Student: What is the target, and what design do we start from?

Tutor: The target is a low molecular weight phosphatase family protein from Thermoplasmata, and the design is a 75-residue minibinder. Every structure and outcome here is a prediction, with no binding measurements behind it.

Student: The target sequence, possibly one domain of the protein, is: MCSVYFVCHGNTCRSPMAAEIFRQIAKANGADGVSIGSFGTEPCYPDNPNMKESREAAVTEIMGGLIELYRHRPKGIEGVDLKSEDLLVILNPGDMPALKEQIAETETMPRLIVWDIEDPFLEPLEKYIDSARAIKSAIERDLHLLLGD

The starting binder is: NNSKRKLKRYLVSILNKNGEVVLSQKISARTEEQALEKGLESRSVQNMMKGQDFTATVQYLSKEAIKELQEEGKI

In silico complex, binder last:
Amino acid sequence: MCSVYFVCHGNTCRSPMAAEIFRQIAKANGADGVSIGSFGTEPCYPDNPNMKESREAAVTEIMGGLIELYRHRPKGIEGVDLKSEDLLVILNPGDMPALKEQIAETETMPRLIVWDIEDPFLEPLEKYIDSARAIKSAIERDLHLLLGD
Amino acid sequence: NNSKRKLKRYLVSILNKNGEVVLSQKISARTEEQALEKGLESRSVQNMMKGQDFTATVQYLSKEAIKELQEEGKI
């Protein structure tokens, strides 16, 4: 069983949105065999009440609803059971050095895909929607890779 | 200092002038000093604390510390 993990810096905005969007797309495609999650290289716990509302509103705008995002809590690589057959989708190239250092400590060799999704943290809702749209487009472009076809 | 020291996890917390935690970050680092440096230089801290005075704490994340922090809803 291969898992797909979306990875960003804080695991507060981009990667949980990506996991939620892919979860909905995978469900719509009848893909029951894919385990989906997210983590951050440096998980963050900001006292910023509008952040949670904005990421949820953005995904709701794009996808029409939420499955798991409303219960998301930030976590790092230690919070997932990473395996060499897993796929990691890095949402920003700048997170790659930290991620590689952390992967080295796990002694696994997962496959990596690198995207470049703008960070909406501390920005207006419109920026969250822009990032969610970019994520959805990237998922659709790479869907074959994400579903393991 | 040994450059191959094991990567550890620390919680770096940023406190405002009232002593309230406004941001915490799980930082992977080899020493407490490195964790503090990484936390203070992070884009999240720079953006959230722009132009404000703040203090910081650092805490090694033992299994016991993680459990306690999770039970308190802090991480």
């Amino acid at each position: 069983m291969c898992s797909v993990y979306f990875v960003c810096h804080g695991n507060t905005c981009r990667s949980p949105m990506a996991a939620e969007i892919f979860r909905q797309i995978a469900k719509a495609n009848g893909a029951d065999g894919v385990s989906i999650g997210s983590f951050g290289t440096e998980p963050c716990y900001p006292d910023n009440p509008n952040m949670k509302e904005s990421r949820e509103a953005a995904v709701t705008e794009i996808m029409g609803g939420l499955i798991e995002l409303y219960r998301h809590r930030p976590k790092g690589i230690e919070g997932v059971d990473l395996k060499s057959e897993d796929l990691l989708v890095i949402l920003n190239p700048g997170d790659m050095p930290a991620l590689k250092e952390q992967i080295a400590e796990t002694e696994t060799m997962p496959r990596l895909i690198v995207w470049d999704i703008e960070d909406p943290f501390l920005e207006p809702l419109e920026k969250y929607i822009d990032s969610a749209r970019a994520i959805k487009s990237a998922i659709e472009r790479d869907l074959h890779l994400l579903l393991g076809d | 200092n040994n450059s191959k020291r094991k990567l550890k996890r620390y919680l770096v917390s940023i406190l405002n002038k009232n002593g309230e935690v406004v941001l915490s970050q799980k930082i992977s680092a080899r020493t407490e000093e490195q964790a503090l440096e990484k936390g203070l230089e992070s884009r999240s801290v720079q953006n959230m604390m722009k132009g404000q005075d703040f203090t910081a704490t650092v805490q090694y994340l033992s299994k016991e510390a993680i459990k306690e922090l999770q039970e308190e809803g802090k991480i």

How does it sit?

Tutor: Its second strand lies along the target's stretch from E42 to D47. Binder V22, S24 and K26 form backbone hydrogen bonds with target D47, Y45 and P43, respectively. Binder R9 and K26 form salt bridges with target E78, while binder R30 pairs with target E101, beside binder L7. From the second helix, binder M48 rests against target P46, F121 and L122. Each variant is compared with the reference, the best design so far.

Student: What happens with L7->P + L23->F + R30->Y + G73->L?

Tutor: It ranks far lower. In the reference, binder L7 lies against target E101 and E105, L23 covers target P46, and G73 grazes target R73. Tyrosine cannot keep R30's salt bridge, and proline restricts the backbone, but the variant has no reliable placement, so no single change can be blamed.

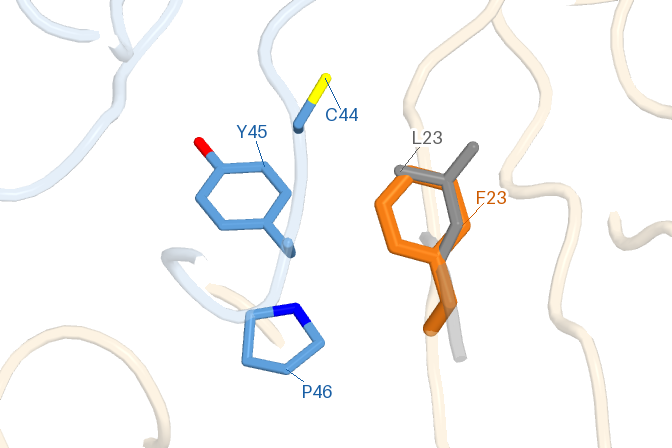
L23->F is shown near target C44, Y45 and P46, with the old side chain gray, the new one orange and target residues blue. Dashes in these pictures mark polar contacts in a single prediction; the description keeps to bonds found in a majority of the models.

Student: And L23->Y + I27->R + R30->S + I75->M?

Tutor: This is a much poorer predicted binder, with no dependable bound structure. It replaces side chains that meet target P46, E42, E101 and Y45, respectively. Like the previous variant, it puts a ring at binder position 23 and removes R30's charge, but neither change is isolated.

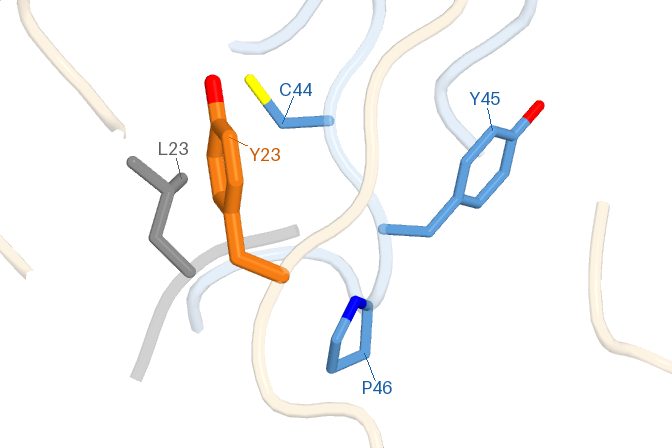
L23->Y is shown with target C44, Y45 and P46.

Student: What about R9->Y alone, in the binder's first strand?

Tutor: That is expected to hurt. Tyrosine still lies against target E78 but cannot form arginine's salt bridge, which suggests that charge matters here. Binder M48 also loses target P46, and a new bridge from binder R43 to target D119 apparently fails to compensate.

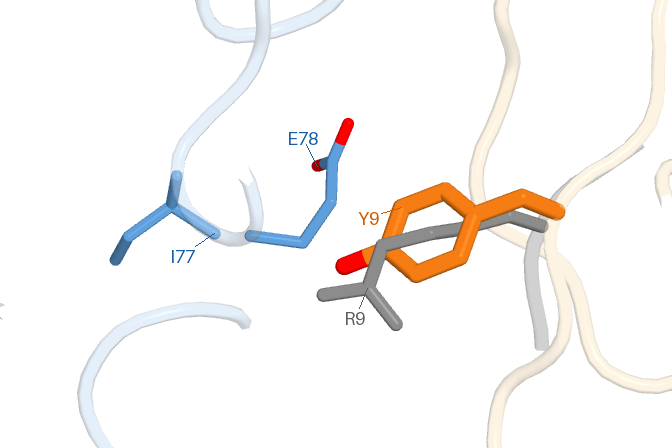
R9->Y appears beside target I77 and E78.

Student: How does Q25->K fare, in the second strand?

Tutor: It ranks lower. Lysine keeps glutamine's contact with target C44 and adds a hydrogen bond to target H9 and a salt bridge with target E42. Meanwhile, target F121 loses binder M48 and gains binder S44. That trade may be costly, though the contacts do not clearly explain the result.

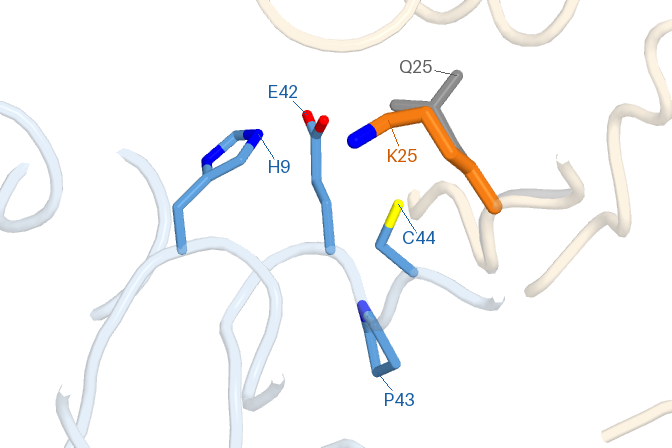
Q25->K is drawn with target H9, E42, P43 and C44.

Student: What does R9->E do?

Tutor: It is expected to hurt badly, and the binder's position becomes uncertain. A negative side chain replaces the positive partner of target E78. Repulsion would plausibly explain why this fares worse than neutral tyrosine.

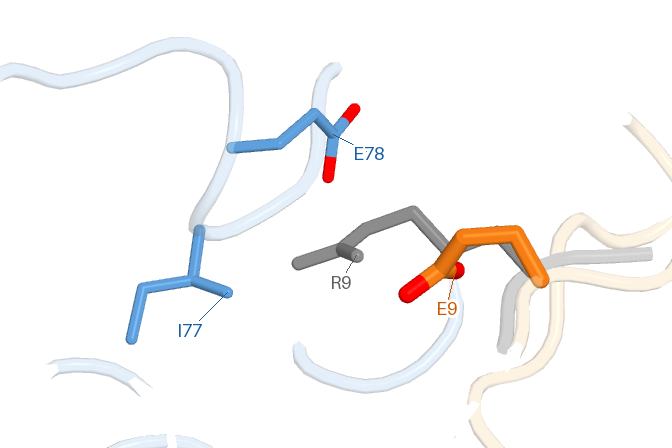
R9->E is shown next to target I77 and E78.

Student: And S24->F?

Tutor: It ranks about the same. Phenylalanine keeps both of serine's interactions with target Y45, the backbone hydrogen bond and the close contact, while binder Q25 loses target C44. Strand pairing uses main-chain atoms, which may be why such different side chains both fit.

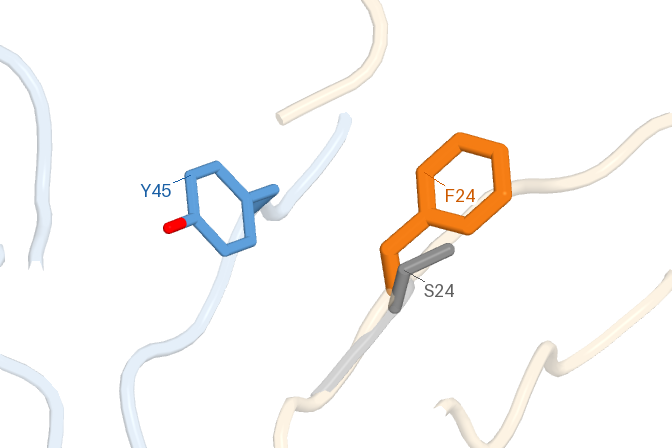
S24->F is drawn with target Y45.

Student: What about L7->H, in the loop before the first strand?

Tutor: The variant is a much poorer predicted binder. Leucine sits against target E101 and E105, whereas histidine only brushes them. Binder R30 also loses its bridge to target E101, and binder M48 loses target P46, so the disturbance seems to spread.

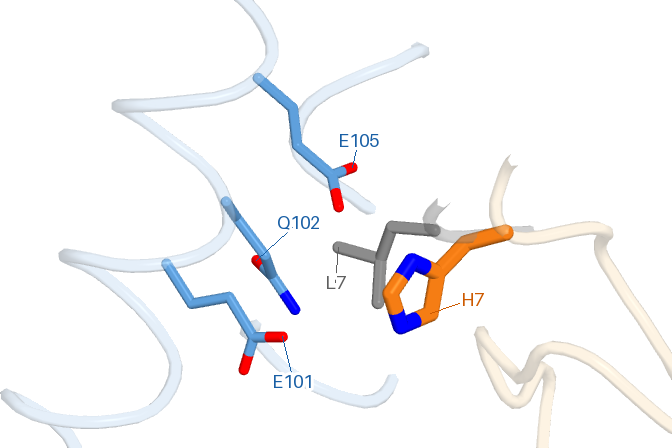
L7->H appears with target E101, Q102 and E105.

Student: How about R9->E + K26->M + I27->L + K74->L?

Tutor: It ranks far lower, and no trustworthy complex emerges. Both binder residues that bridge to target E78 are replaced, along with I27, which meets target E42, and K74, which skims target Y45. R9->E alone causes a large drop, so this says little about the other changes.

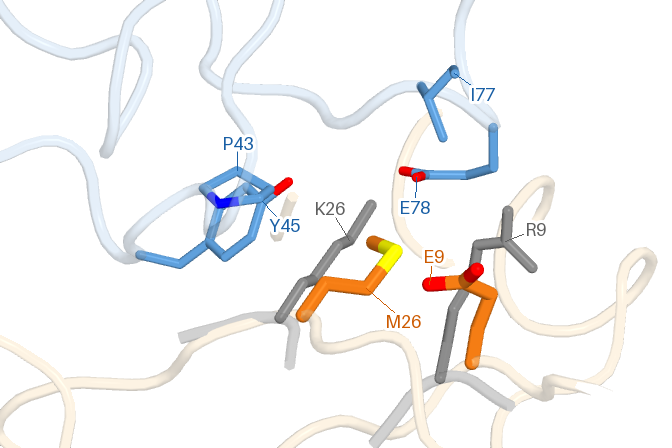
K26->M and R9->E are shown with target P43, Y45, I77 and E78.

Student: What does L7->F give?

Tutor: It is expected to hurt a great deal. Like histidine, phenylalanine hardly reaches target E101 and E105, and the same contacts of binder R30 and M48 disappear. Since a polar ring and a nonpolar ring behave alike, leucine's shape probably matters more than hydrophobicity alone.

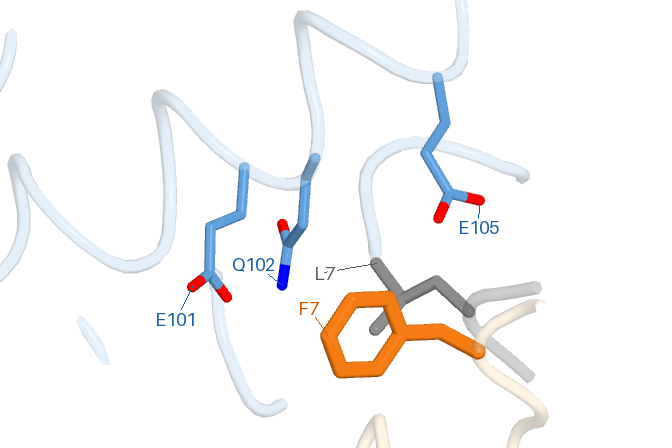
L7->F is drawn near target E101, Q102 and E105.

Student: And Q25->R + S28->A + M48->T + G73->A?

Tutor: This one ranks far lower, with its binding arrangement unresolved. Alanine lacks the hydroxyl with which binder S28 can hydrogen-bond to target Q102, and threonine has less reach than M48 toward target P46, F121 and L122. The changes beside target C44 and R73 could also contribute.

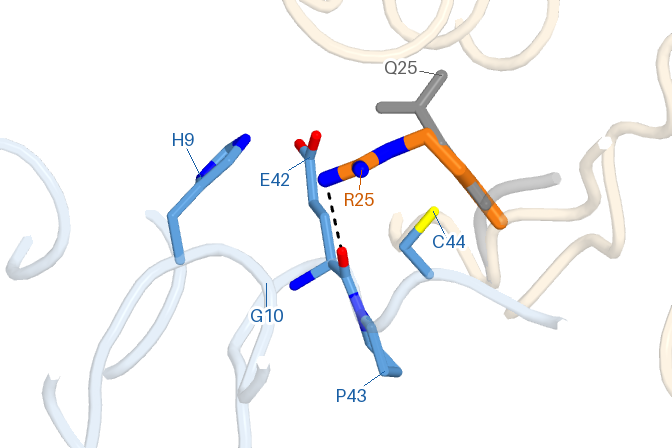
Q25->R is shown with target H9, G10, E42, P43 and C44.

Student: What about S44->A, in the second helix?

Tutor: It is expected to make little difference. Serine only grazes target C44 and F121, and alanine grazes just F121, so the hydroxyl seems to contribute little. Binder R43 gains a salt bridge with target D119 without an evident benefit.

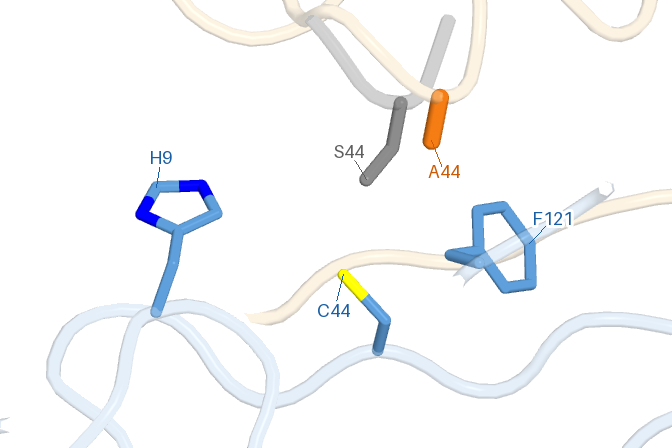
S44->A appears with target H9, C44 and F121.

Student: How does L7->M + Q25->R + N47->I + M48->G do?

Tutor: It is a far poorer predicted binder and cannot be placed reliably. Glycine removes binder M48's hydrophobic side chain and tends to destabilize helices. That is a plausible cause, but the side chains facing target E101, C44 and L122 change too.

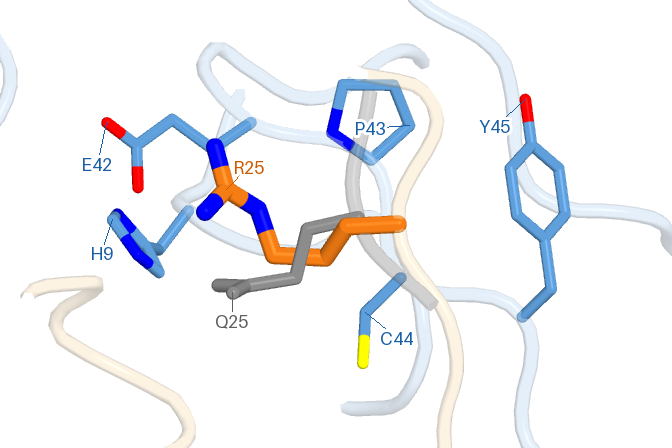
Q25->R is drawn with target H9, E42, P43, C44 and Y45.

Student: And L7->M + V21->I + S24->K + S44->N?

Tutor: The variant ranks far lower. Binder M7 keeps target E105 but loses E101, and binder I27 loses target E42. I21 still skims target D47, K24 keeps serine's contacts with target Y45, and N44 gains a firmer hold on target F121, as does binder L23 on target C44. The single changes at position 7 make methionine a suspect, without proving it responsible.

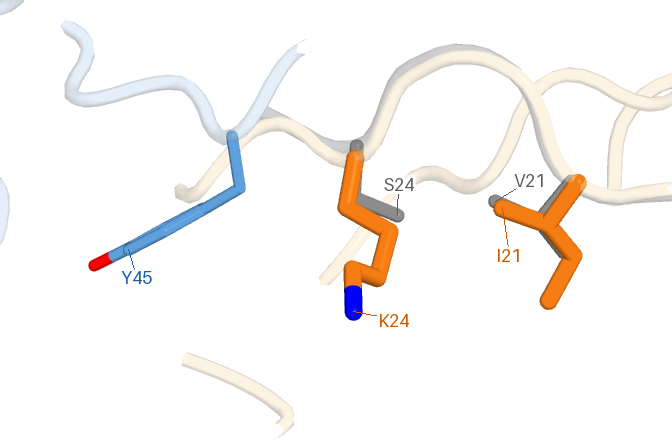
S24->K and V21->I are shown with target Y45.

Student: What does N47->K do, in the second helix?

Tutor: It is expected to help, and this variant becomes the reference. Asparagine hardly reaches target L122. Lysine lies against it, hydrogen-bonds to the backbone of target F121 and forms a salt bridge with target E123. A long carbon chain with a positive tip seems well matched to this loop, where hydrophobic and acidic residues adjoin.

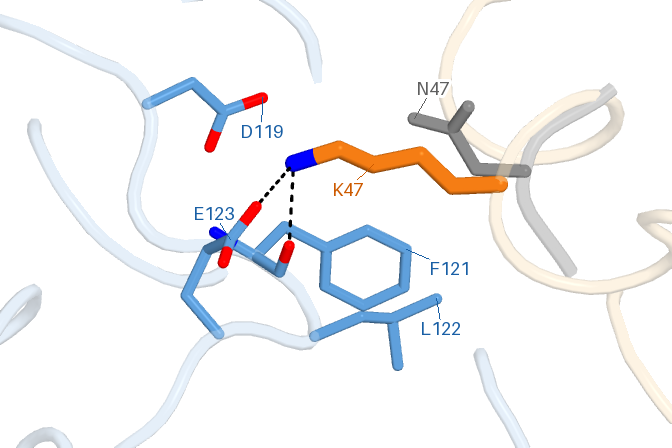
N47->K appears with target D119, F121, L122 and E123.

Student: What about K26->M on that reference?

Tutor: It ranks higher and is carried forward with K47. Methionine keeps the backbone hydrogen bond and close contact with target P43, but gives up lysine's interactions with target Y45 and E78. Binder L23 gains target C44, S24 settles against target Y45, and Q25 hydrogen-bonds to target H9, while L7 loses a contact with target Q102. Perhaps a nonpolar side chain seats the strand better, and binder R9 is partner enough for E78.

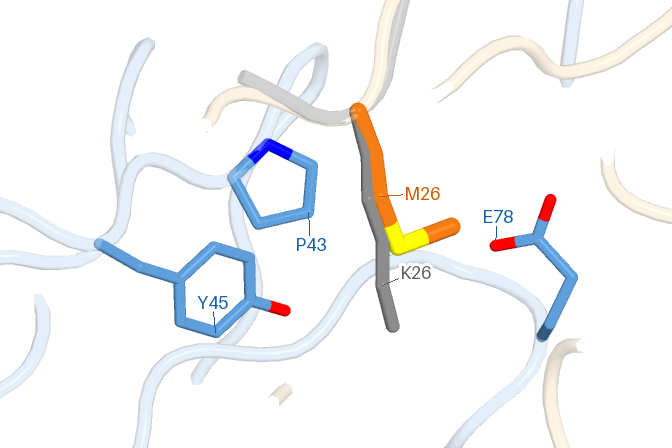
K26->M is drawn with target P43, Y45 and E78.

Student: And M26->L + S44->P + V45->T + K50->E?

Tutor: This is a better predicted binder and becomes the reference. Leucine keeps methionine's contacts with target P43. Binder S44 by now rests on target F121, and proline extends that contact to target H9 and C44. Binder positions 45 and 50 have no steady target contact before or after, and Q25 loses its interactions with target H9 and E42. Proline's wider contact may explain the gain, but no variant isolates it.

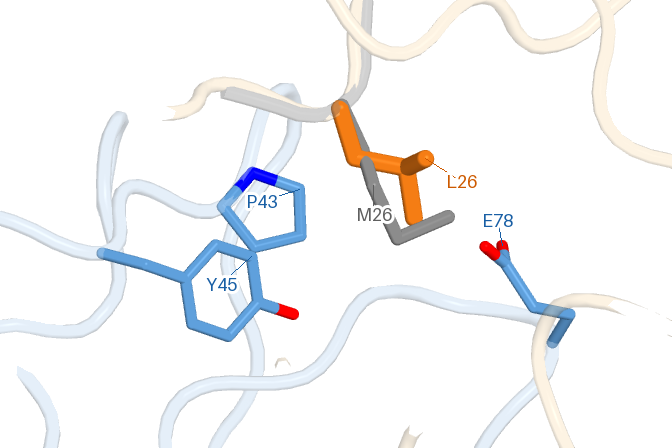
M26->L is shown with target P43, Y45 and E78.

Student: Which design is best overall?

Tutor: That last one, carrying K26->L + S44->P + V45->T + N47->K + K50->E relative to the start. It ranks far higher than the starting design, and its interface is predicted with confidence.

Its sequence is: NNSKRKLKRYLVSILNKNGEVVLSQLISARTEEQALEKGLESRPTQKMMEGQDFTATVQYLSKEAIKELQEEGKI

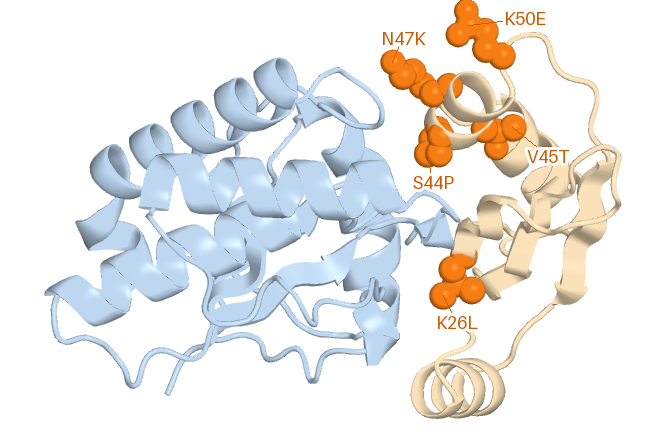
The whole final complex shows the target in pale blue and the binder in pale orange, with side chains that differ from the start as orange spheres.

Student: So what does this target want from a binder?

Tutor: The predictions favor a strand that pairs with the target's backbone through binder positions 22, 24 and 26. Position 24 accepts serine or phenylalanine, while position 26 favors a nonpolar side chain against target P43. They also favor arginine at binder position 9 for target E78, lysine at 47 for target F121, L122 and E123, and leucine at 7 beside target E101. Binder M48 supplies hydrophobic contact and P44 reaches target H9, C44 and F121, though neither is tested alone.

The predictions argue against rings at binder position 7, glutamate or tyrosine at 9, and lysine at 25. Salt bridges need judging individually: the variant adding one at position 25 ranks lower, while the variant removing one at 26 ranks higher.